The target was 5' nucleotidase, or possibly one domain of it: MTVYIDIDETLYNLSKLVIETANREFNTNYDYVQNTNWWWEDYITETGCGSREYFEELLQVQGVFLYGGPIENAIETVNKLYNEGFNIKFLSCPQWNKYCTYEKVTWLSHCFEWFNADKHLILTGDKSIFDRVGDVLIDDAIHNLTWTKGINIAFNQKWNEKYKGLRMNWNEIYNFLWRKYRCY

The starting design was a 67-residue minibinder: MKVEFISRDGDLYNFKVDGKSFGAEKNSKGKIAVINLLAEKDEDVSDDFLKEAAKEVKKAYKKEKKK

Predicted complex (target, then binder):
Amino acid sequence: MTVYIDIDETLYNLSKLVIETANREFNTNYDYVQNTNWWWEDYITETGCGSREYFEELLQVQGVFLYGGPIENAIETVNKLYNEGFNIKFLSCPQWNKYCTYEKVTWLSHCFEWFNADKHLILTGDKSIFDRVGDVLIDDAIHNLTWTKGINIAFNQKWNEKYKGLRMNWNEIYNFLWRKYRCY
Amino acid sequence: MKVEFISRDGDLYNFKVDGKSFGAEKNSKGKIAVINLLAEKDEDVSDDFLKEAAKEVKKAYKKEKKK
Repeated sequence: MTVYIDIDETLYNLSKLVIETANREFNTNYDYVQNTNWWWEDYITETGCGSREYFEELLQVQGVFLYGGPIENAIETVNKLYNEGFNIKFLSCPQWNKYCTYEKVTWLSHCFEWFNADKHLILTGDKSIFDRVGDVLIDDAIHNLTWTKGINIAFNQKWNEKYKGLRMNWNEIYNFLWRKYRCY
Repeated sequence: MKVEFISRDGDLYNFKVDGKSFGAEKNSKGKIAVINLLAEKDEDVSDDFLKEAAKEVKKAYKKEKKK
């Protein structure tokens, strides 16, 4: 069993960084936890702050994929899975940002002492090519959860509340994977 | 329990235990791991069944690896 784990909004709290940055710039107080929208400009545009162009430009800024914090229980859970013999791969879509690849490698290296980009990191726009019996995809984005052989797990976010398959937080994922994968 | 070898897909060995699907492989630490391949609708089996099935699949995996 290989466990394929998305980075943004599954491990890395990109929404917290982006919305808090917009709050400082526009002197607002939006709570990133309350966002049900896939697009940030749909959440905060009613105050006259932030636009699609603003957030697109913000995603081009050096540090946007580096200076954010982890999602609750993400680092602890992934460390437990790794140490207990799960095969871990981080599976992320690269952005059109010249810093993105370096910053994701750097961030993962800070989070996981065992991390090796040669072994553990895959950057692609097409996650469907990894769909295999016995493998697992953990992703917040419904449009990536298209596997027909392996297991899709929606990482629990408000914008995927209507997803009809499995939706889990990190504690639920840990218990689910151990029921699926018994190491002897 | 009735354990049947079905097929191999690369390093993943497929078995049936009382007609229910399981896989076996070596994990990242080199230990034998058993994968519950039951469809979500078929996952009404007990933890005791899963534990016993995993033991039997591990034995069958070792036999198949020796062939």

The site centred on the target's C-terminal residues, R179 to Y184. Binder residues I32, V34 and N36 paired backbone to backbone with this stretch, and a binder helix lay against R179, R182 and Y184. The target's M1, G85 and V133 offered further contacts. All structures and effects described here were computed, by predicting each complex and assessing its interface, and none was measured.

The first mutant changed L to I at position 12, N to Y at 36 and K to L at 58. These residues had touched the target's V133, K180 and Y184, respectively. The set was predicted to be harmless but no improvement, so the starting design remained the working design. Y36 kept its backbone pairing and L58 still packed on the target's Y184, which may explain the tolerance, although the binder's E43 lost its salt bridge to K180.

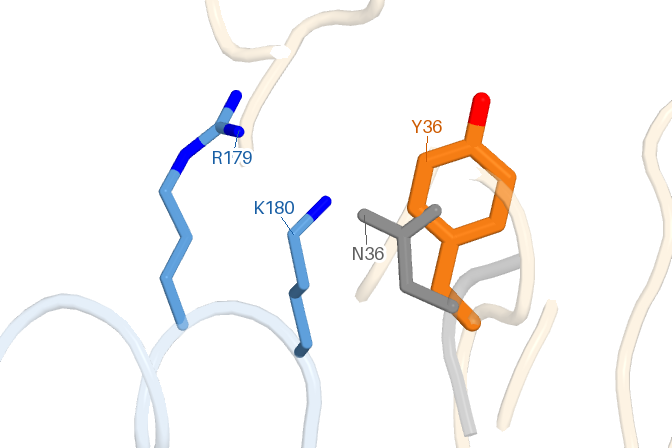
N to Y at binder position 36 near the target's R179 and K180, with the old side chain gray, the new one orange and target residues blue. Dashes in these pictures mark polar contacts in a single prediction; the text follows the consensus of the predictions, so the two can differ.

Next came K to E at position 31, A to Q at 33 and N to E at 36. K31 had grazed the target's C183 and Y184, A33 had packed on Y181 and C183, and N36 had bonded to K180. These mutations were predicted to destabilize the complex severely and were dropped. No reliable binding geometry emerged, perhaps because polar groups suited the surface around the target's C183 poorly.

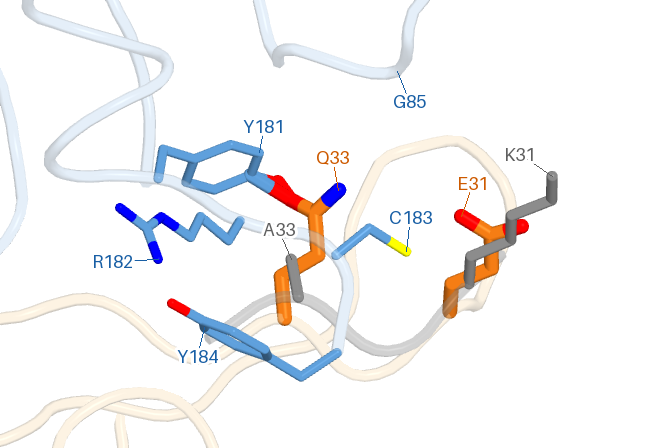
A to Q at 33 and K to E at 31, with the target's G85 and Y181 to Y184.

E to Y at position 25 was paired with N to D at 36. E25 had hydrogen-bonded to the target's M1 backbone and Y181, while N36 had gripped K180. The pair was predicted to be very harmful and was discarded. The binder's placement became uncertain, possibly because tyrosine could not replace glutamate's polar contacts.

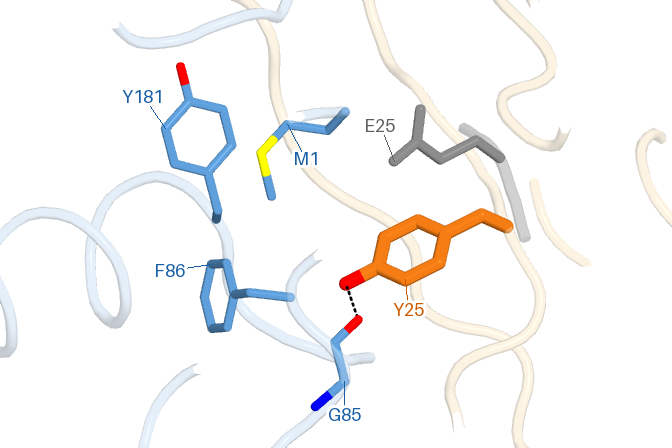
E to Y at 25, with the target's M1, G85, F86 and Y181.

Another mutant carried E to M at position 25 and I to Y at 35, where both original residues met the target's M1 and Y181. Strong destabilization was predicted, and it was set aside without a dependable model of the complex. Methionine lacked the carboxylate, and tyrosine may have crowded the space that isoleucine filled.

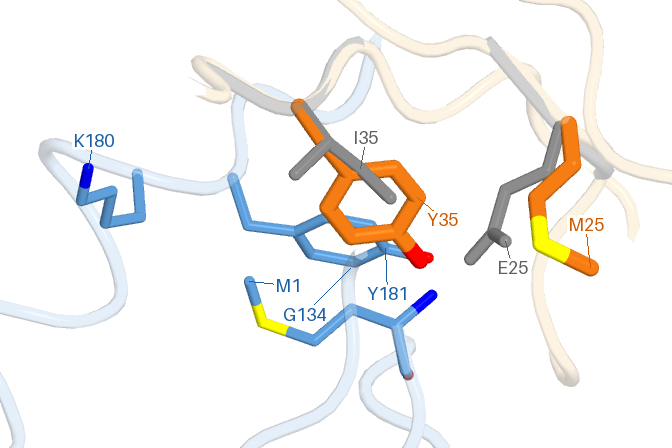
I to Y at 35 and E to M at 25, laid onto the earlier design's pose, with the target's M1, G134, K180 and Y181.

I to V at position 35, L to I at 37 and E to Y at 43 followed. I35 had packed on the target's M1 and Y181, L37 had rested on V133, and E43 had formed a salt bridge with K180. The mutant was predicted to be highly harmful and was rejected. It could not be docked convincingly, suggesting that looser packing, the missing charge or both mattered.

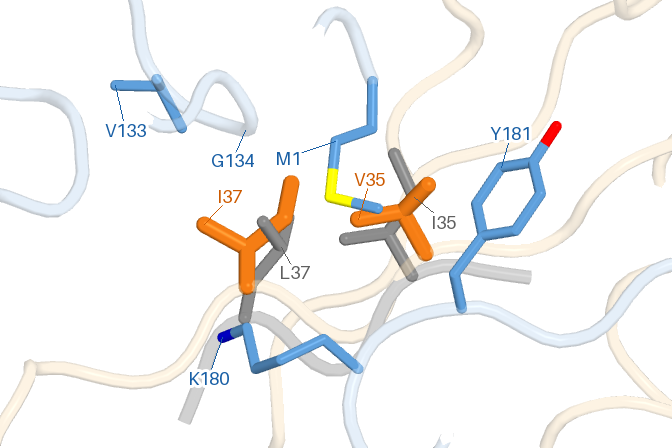
I to V at 35 and L to I at 37, with the target's M1, V133, G134, K180 and Y181.

The next mutant introduced K to Y at position 31, A to M at 33 and N to W at 36. The old residues had brushed the target's C183 and Y184, packed on Y181 and C183, and bonded to K180, respectively. It was predicted to stabilize the complex and became the working design. Y31 packed on the target's G85 and C183, M33 reached M1, F86 and C183, and W36 preserved the K180 contacts. The binder's E25 traded its hydrogen bond to Y181 for a salt bridge with R132. Fuller nonpolar packing probably helped, though no mutation was tested alone.

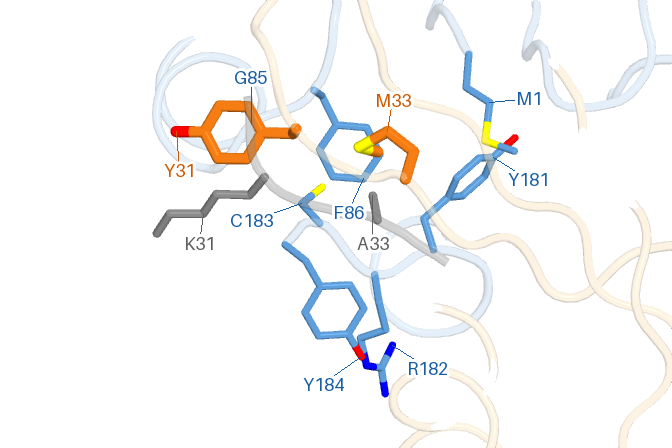
A to M at 33 and K to Y at 31, with the target's M1, G85, F86 and Y181 to Y184.

L to E at position 38, D to E at 47 and K to A at 66 were then combined. Only D47 had a steady contact, a salt bridge with the target's R179. The combination was predicted to be harmful and was not kept. None of the new residues held the target steadily, and the lost bridge may have outweighed new packing between the binder's A39 and the target's K180.

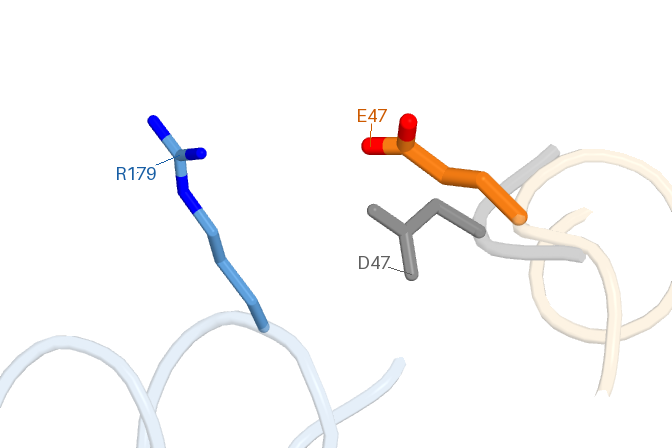
D to E at 47, with the target's R179.

A further mutant had I to W at position 32, D to R at 47 and K to I at 58. I32 and K58 had contacted the target's Y184, and D47 had paired with R179. Predicted to destabilize the complex greatly, it was abandoned. No trustworthy arrangement was found, and repulsion between the binder's new arginine and the target's arginines was a plausible cause.

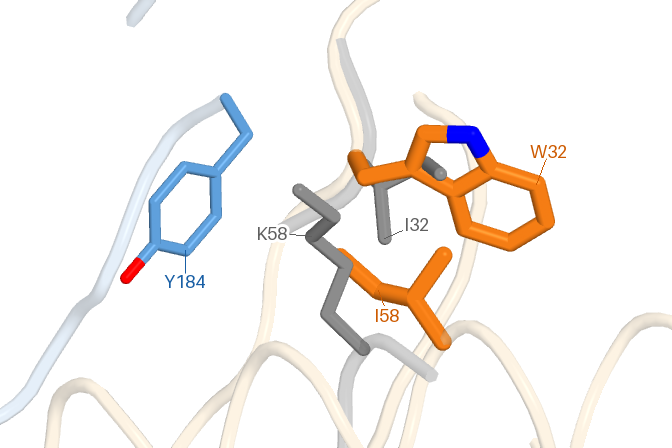
I to W at 32 and K to I at 58, with the target's Y184.

N to D at position 27 came with K to H at 29 and L to R at 50. N27 had hydrogen-bonded to the target's backbone at G85, K29 had done so at Y82 and F86, and L50 had packed on R179. The predicted harm was large, and the working design stood. The binding mode was unresolved; aspartate probably could not donate asparagine's hydrogen bond, and arginine may have repelled the target's R179.

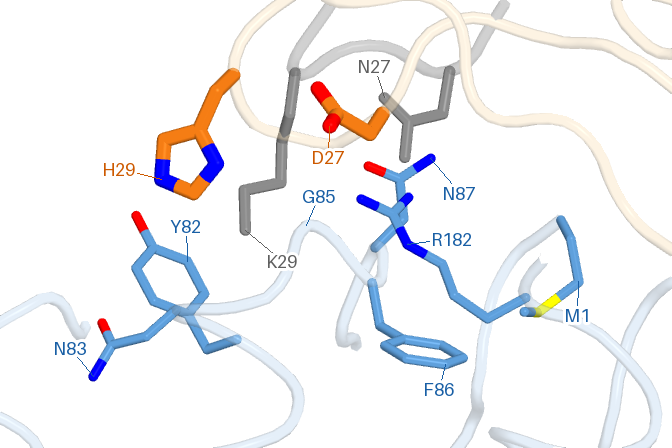
K to H at 29 and N to D at 27, with the target's M1, Y82, N83, G85, F86, N87 and R182.

The following mutant changed K to D at position 41 and D to E at both 47 and 48. Of these, only D47 had steadily engaged the target, at R179. The mutations were predicted to be helpful and were carried forward. E47 packed on the target's R179 and formed salt bridges with both R179 and R182, while D41 and E48 made no lasting contact. Glutamate's extra reach may have helped, but the same mutation had earlier lost the bridge, so its effect appeared to depend on its companions.

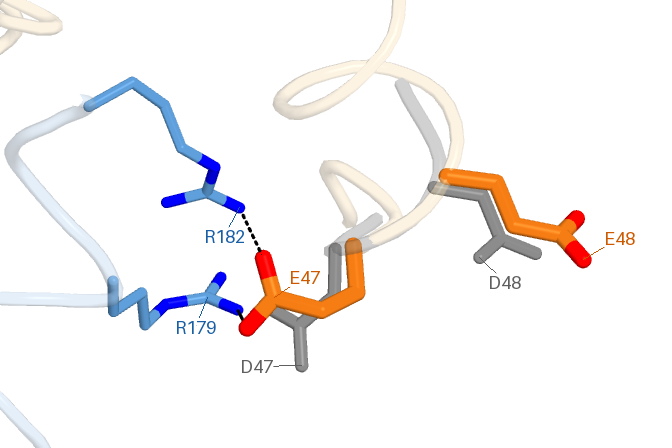
D to E at 47 and 48, with the target's R179 and R182.

E to Q at position 25, E to Q at 47 and A to G at 54 came next. E25 had paired with the target's R132, E47 had bridged R179 and R182, and A54 had packed on R182 and Y184. This mutant was predicted to be severely harmful and was discarded. The complex was poorly defined, perhaps because the amides could not form salt bridges and glycine weakened the helix.

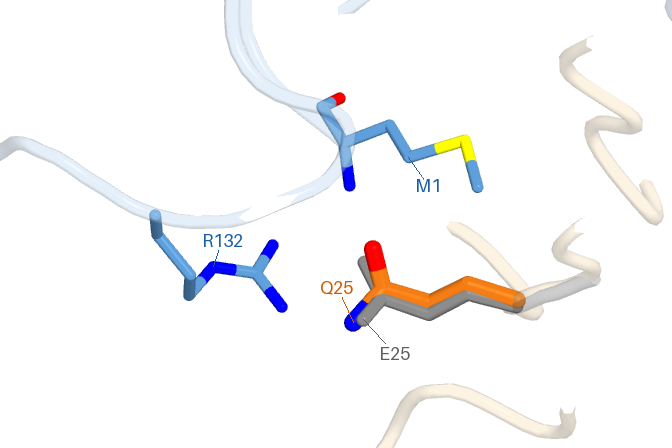
E to Q at 25, laid onto the earlier design's pose, with the target's M1 and R132.

L to E at position 38 was joined by A to S at 39. The backbone of L38 had hydrogen-bonded to the target's K180, whereas A39 had no steady partner. The pair was predicted to stabilize the complex, giving a new working design. E38 kept the backbone bond, S39 made no steady contact, and the binder's unchanged E40 gained a salt bridge to the target's R179. The benefit was probably indirect, through the loop's shape, especially as E38 had also appeared in a less favorable mutant.

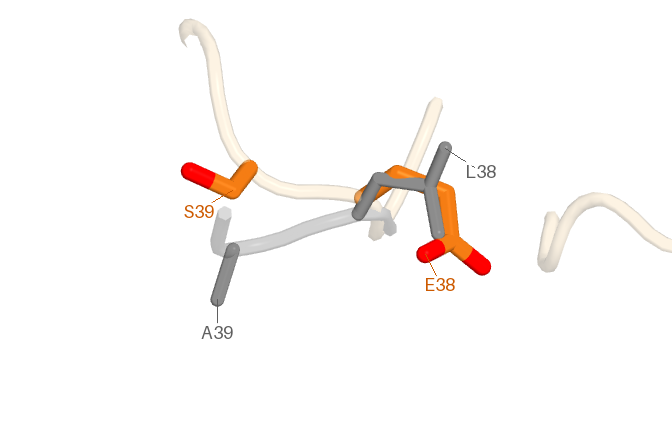
L to E at 38 and A to S at 39, with no target residue close enough to be drawn.

Another mutant combined K to Y at position 29, Y to L at 31 and E to Y at 47. K29 had contacted the target's Y82 and F86, Y31 had packed on G85 and C183, and E47 had held both R179 and R182. It was predicted to destabilize the complex sharply and was dropped. No credible fit remained, possibly because three established contacts were disturbed at once.

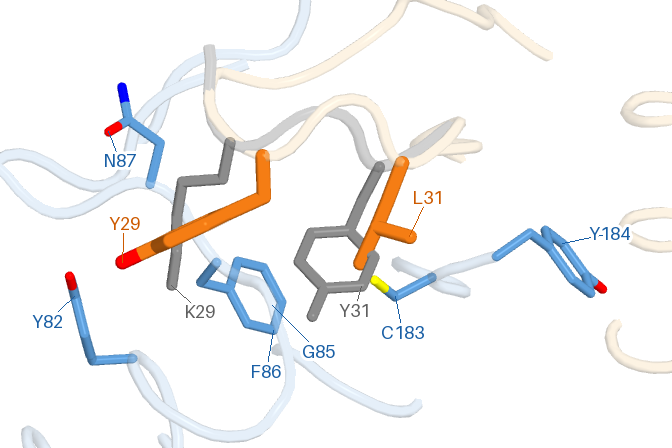
K to Y at 29 and Y to L at 31, laid onto the earlier design's pose, with the target's Y82, G85, F86, N87, C183 and Y184.

E to M at position 25 and E to Y at 47 replaced the partners of the target's R132 and of R179 and R182, respectively. Great harm was predicted, and neither mutation was kept. The binder had no well-defined position, consistent with a need for negative charge at one or both sites.

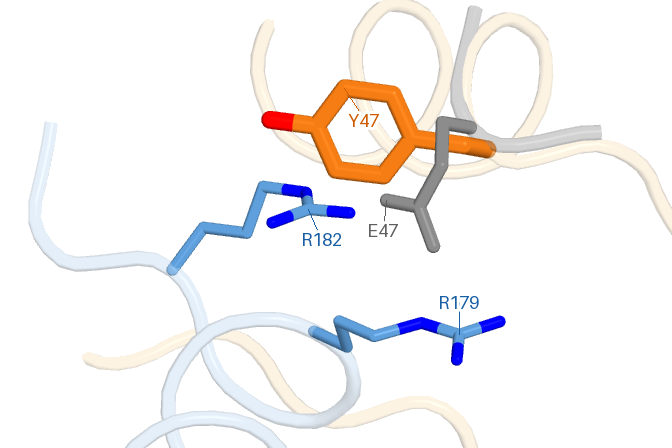
E to Y at 47, with the target's R179 and R182.

M to F at position 33, V to L at 34 and E to D at 47 were also tried. M33 had packed among the target's M1, F86, Y181 and C183, V34 had contacted R182 and Y184, and E47 had bridged R179 and R182. The mutant was predicted to be strongly destabilizing and was rejected. Its docking was unreliable. Because aspartate at 47 had served in earlier designs, crowding by phenylalanine or leucine seemed the likelier cause.

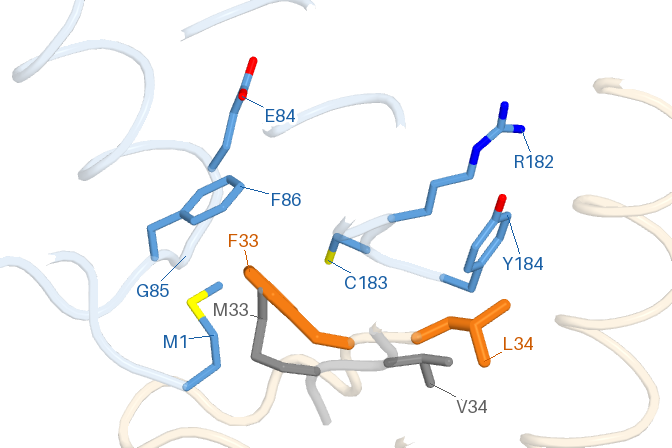
M to F at 33 and V to L at 34, with the target's M1, E84 to F86 and R182 to Y184.

The best design overall carried Y31, M33, W36, E38, S39, D41, E47 and E48. Its interface was confidently modelled, and its complex was predicted to be far more stable than the starting one: MKVEFISRDGDLYNFKVDGKSFGAEKNSKGYIMVIWLESEDDEDVSEEFLKEAAKEVKKAYKKEKKK

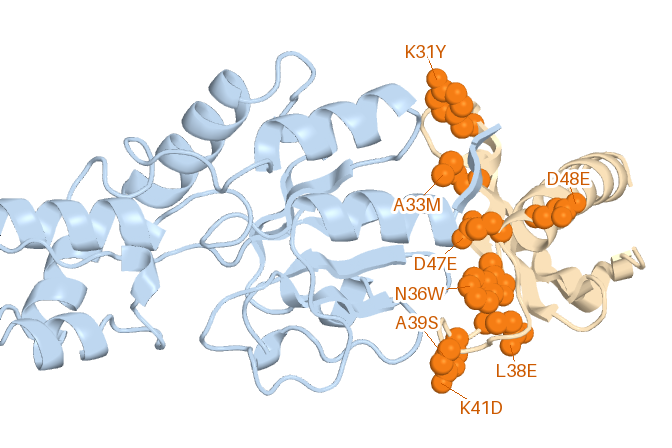
The final complex, with the target pale blue, the binder pale orange and side chains that differ from the start as orange spheres.

For this target, the predictions favored a binder strand pairing through positions 32, 34 and 36 with the target's Y184, R182 and K180. They favored fitted packing around the target's M1, G85, F86, Y181 and C183, supplied by tyrosine at 31, flexible methionine at 33 and isoleucine at 35. Position 36 accepted aromatic residues. Glutamates at binder positions 25, 40 and 47 complemented the target's R132, R179, K180 and R182, while the binder's N27 and K29 hydrogen-bonded to the target's backbone at G85, Y82 and F86.

The predictions disfavored mutants that removed the acid at 25 or 47, placed an acid at 36, resized 35, put glutamine or phenylalanine at 33, or brought arginine near the target's R179. Because mutations always came in groups, these preferences were inferences from combinations.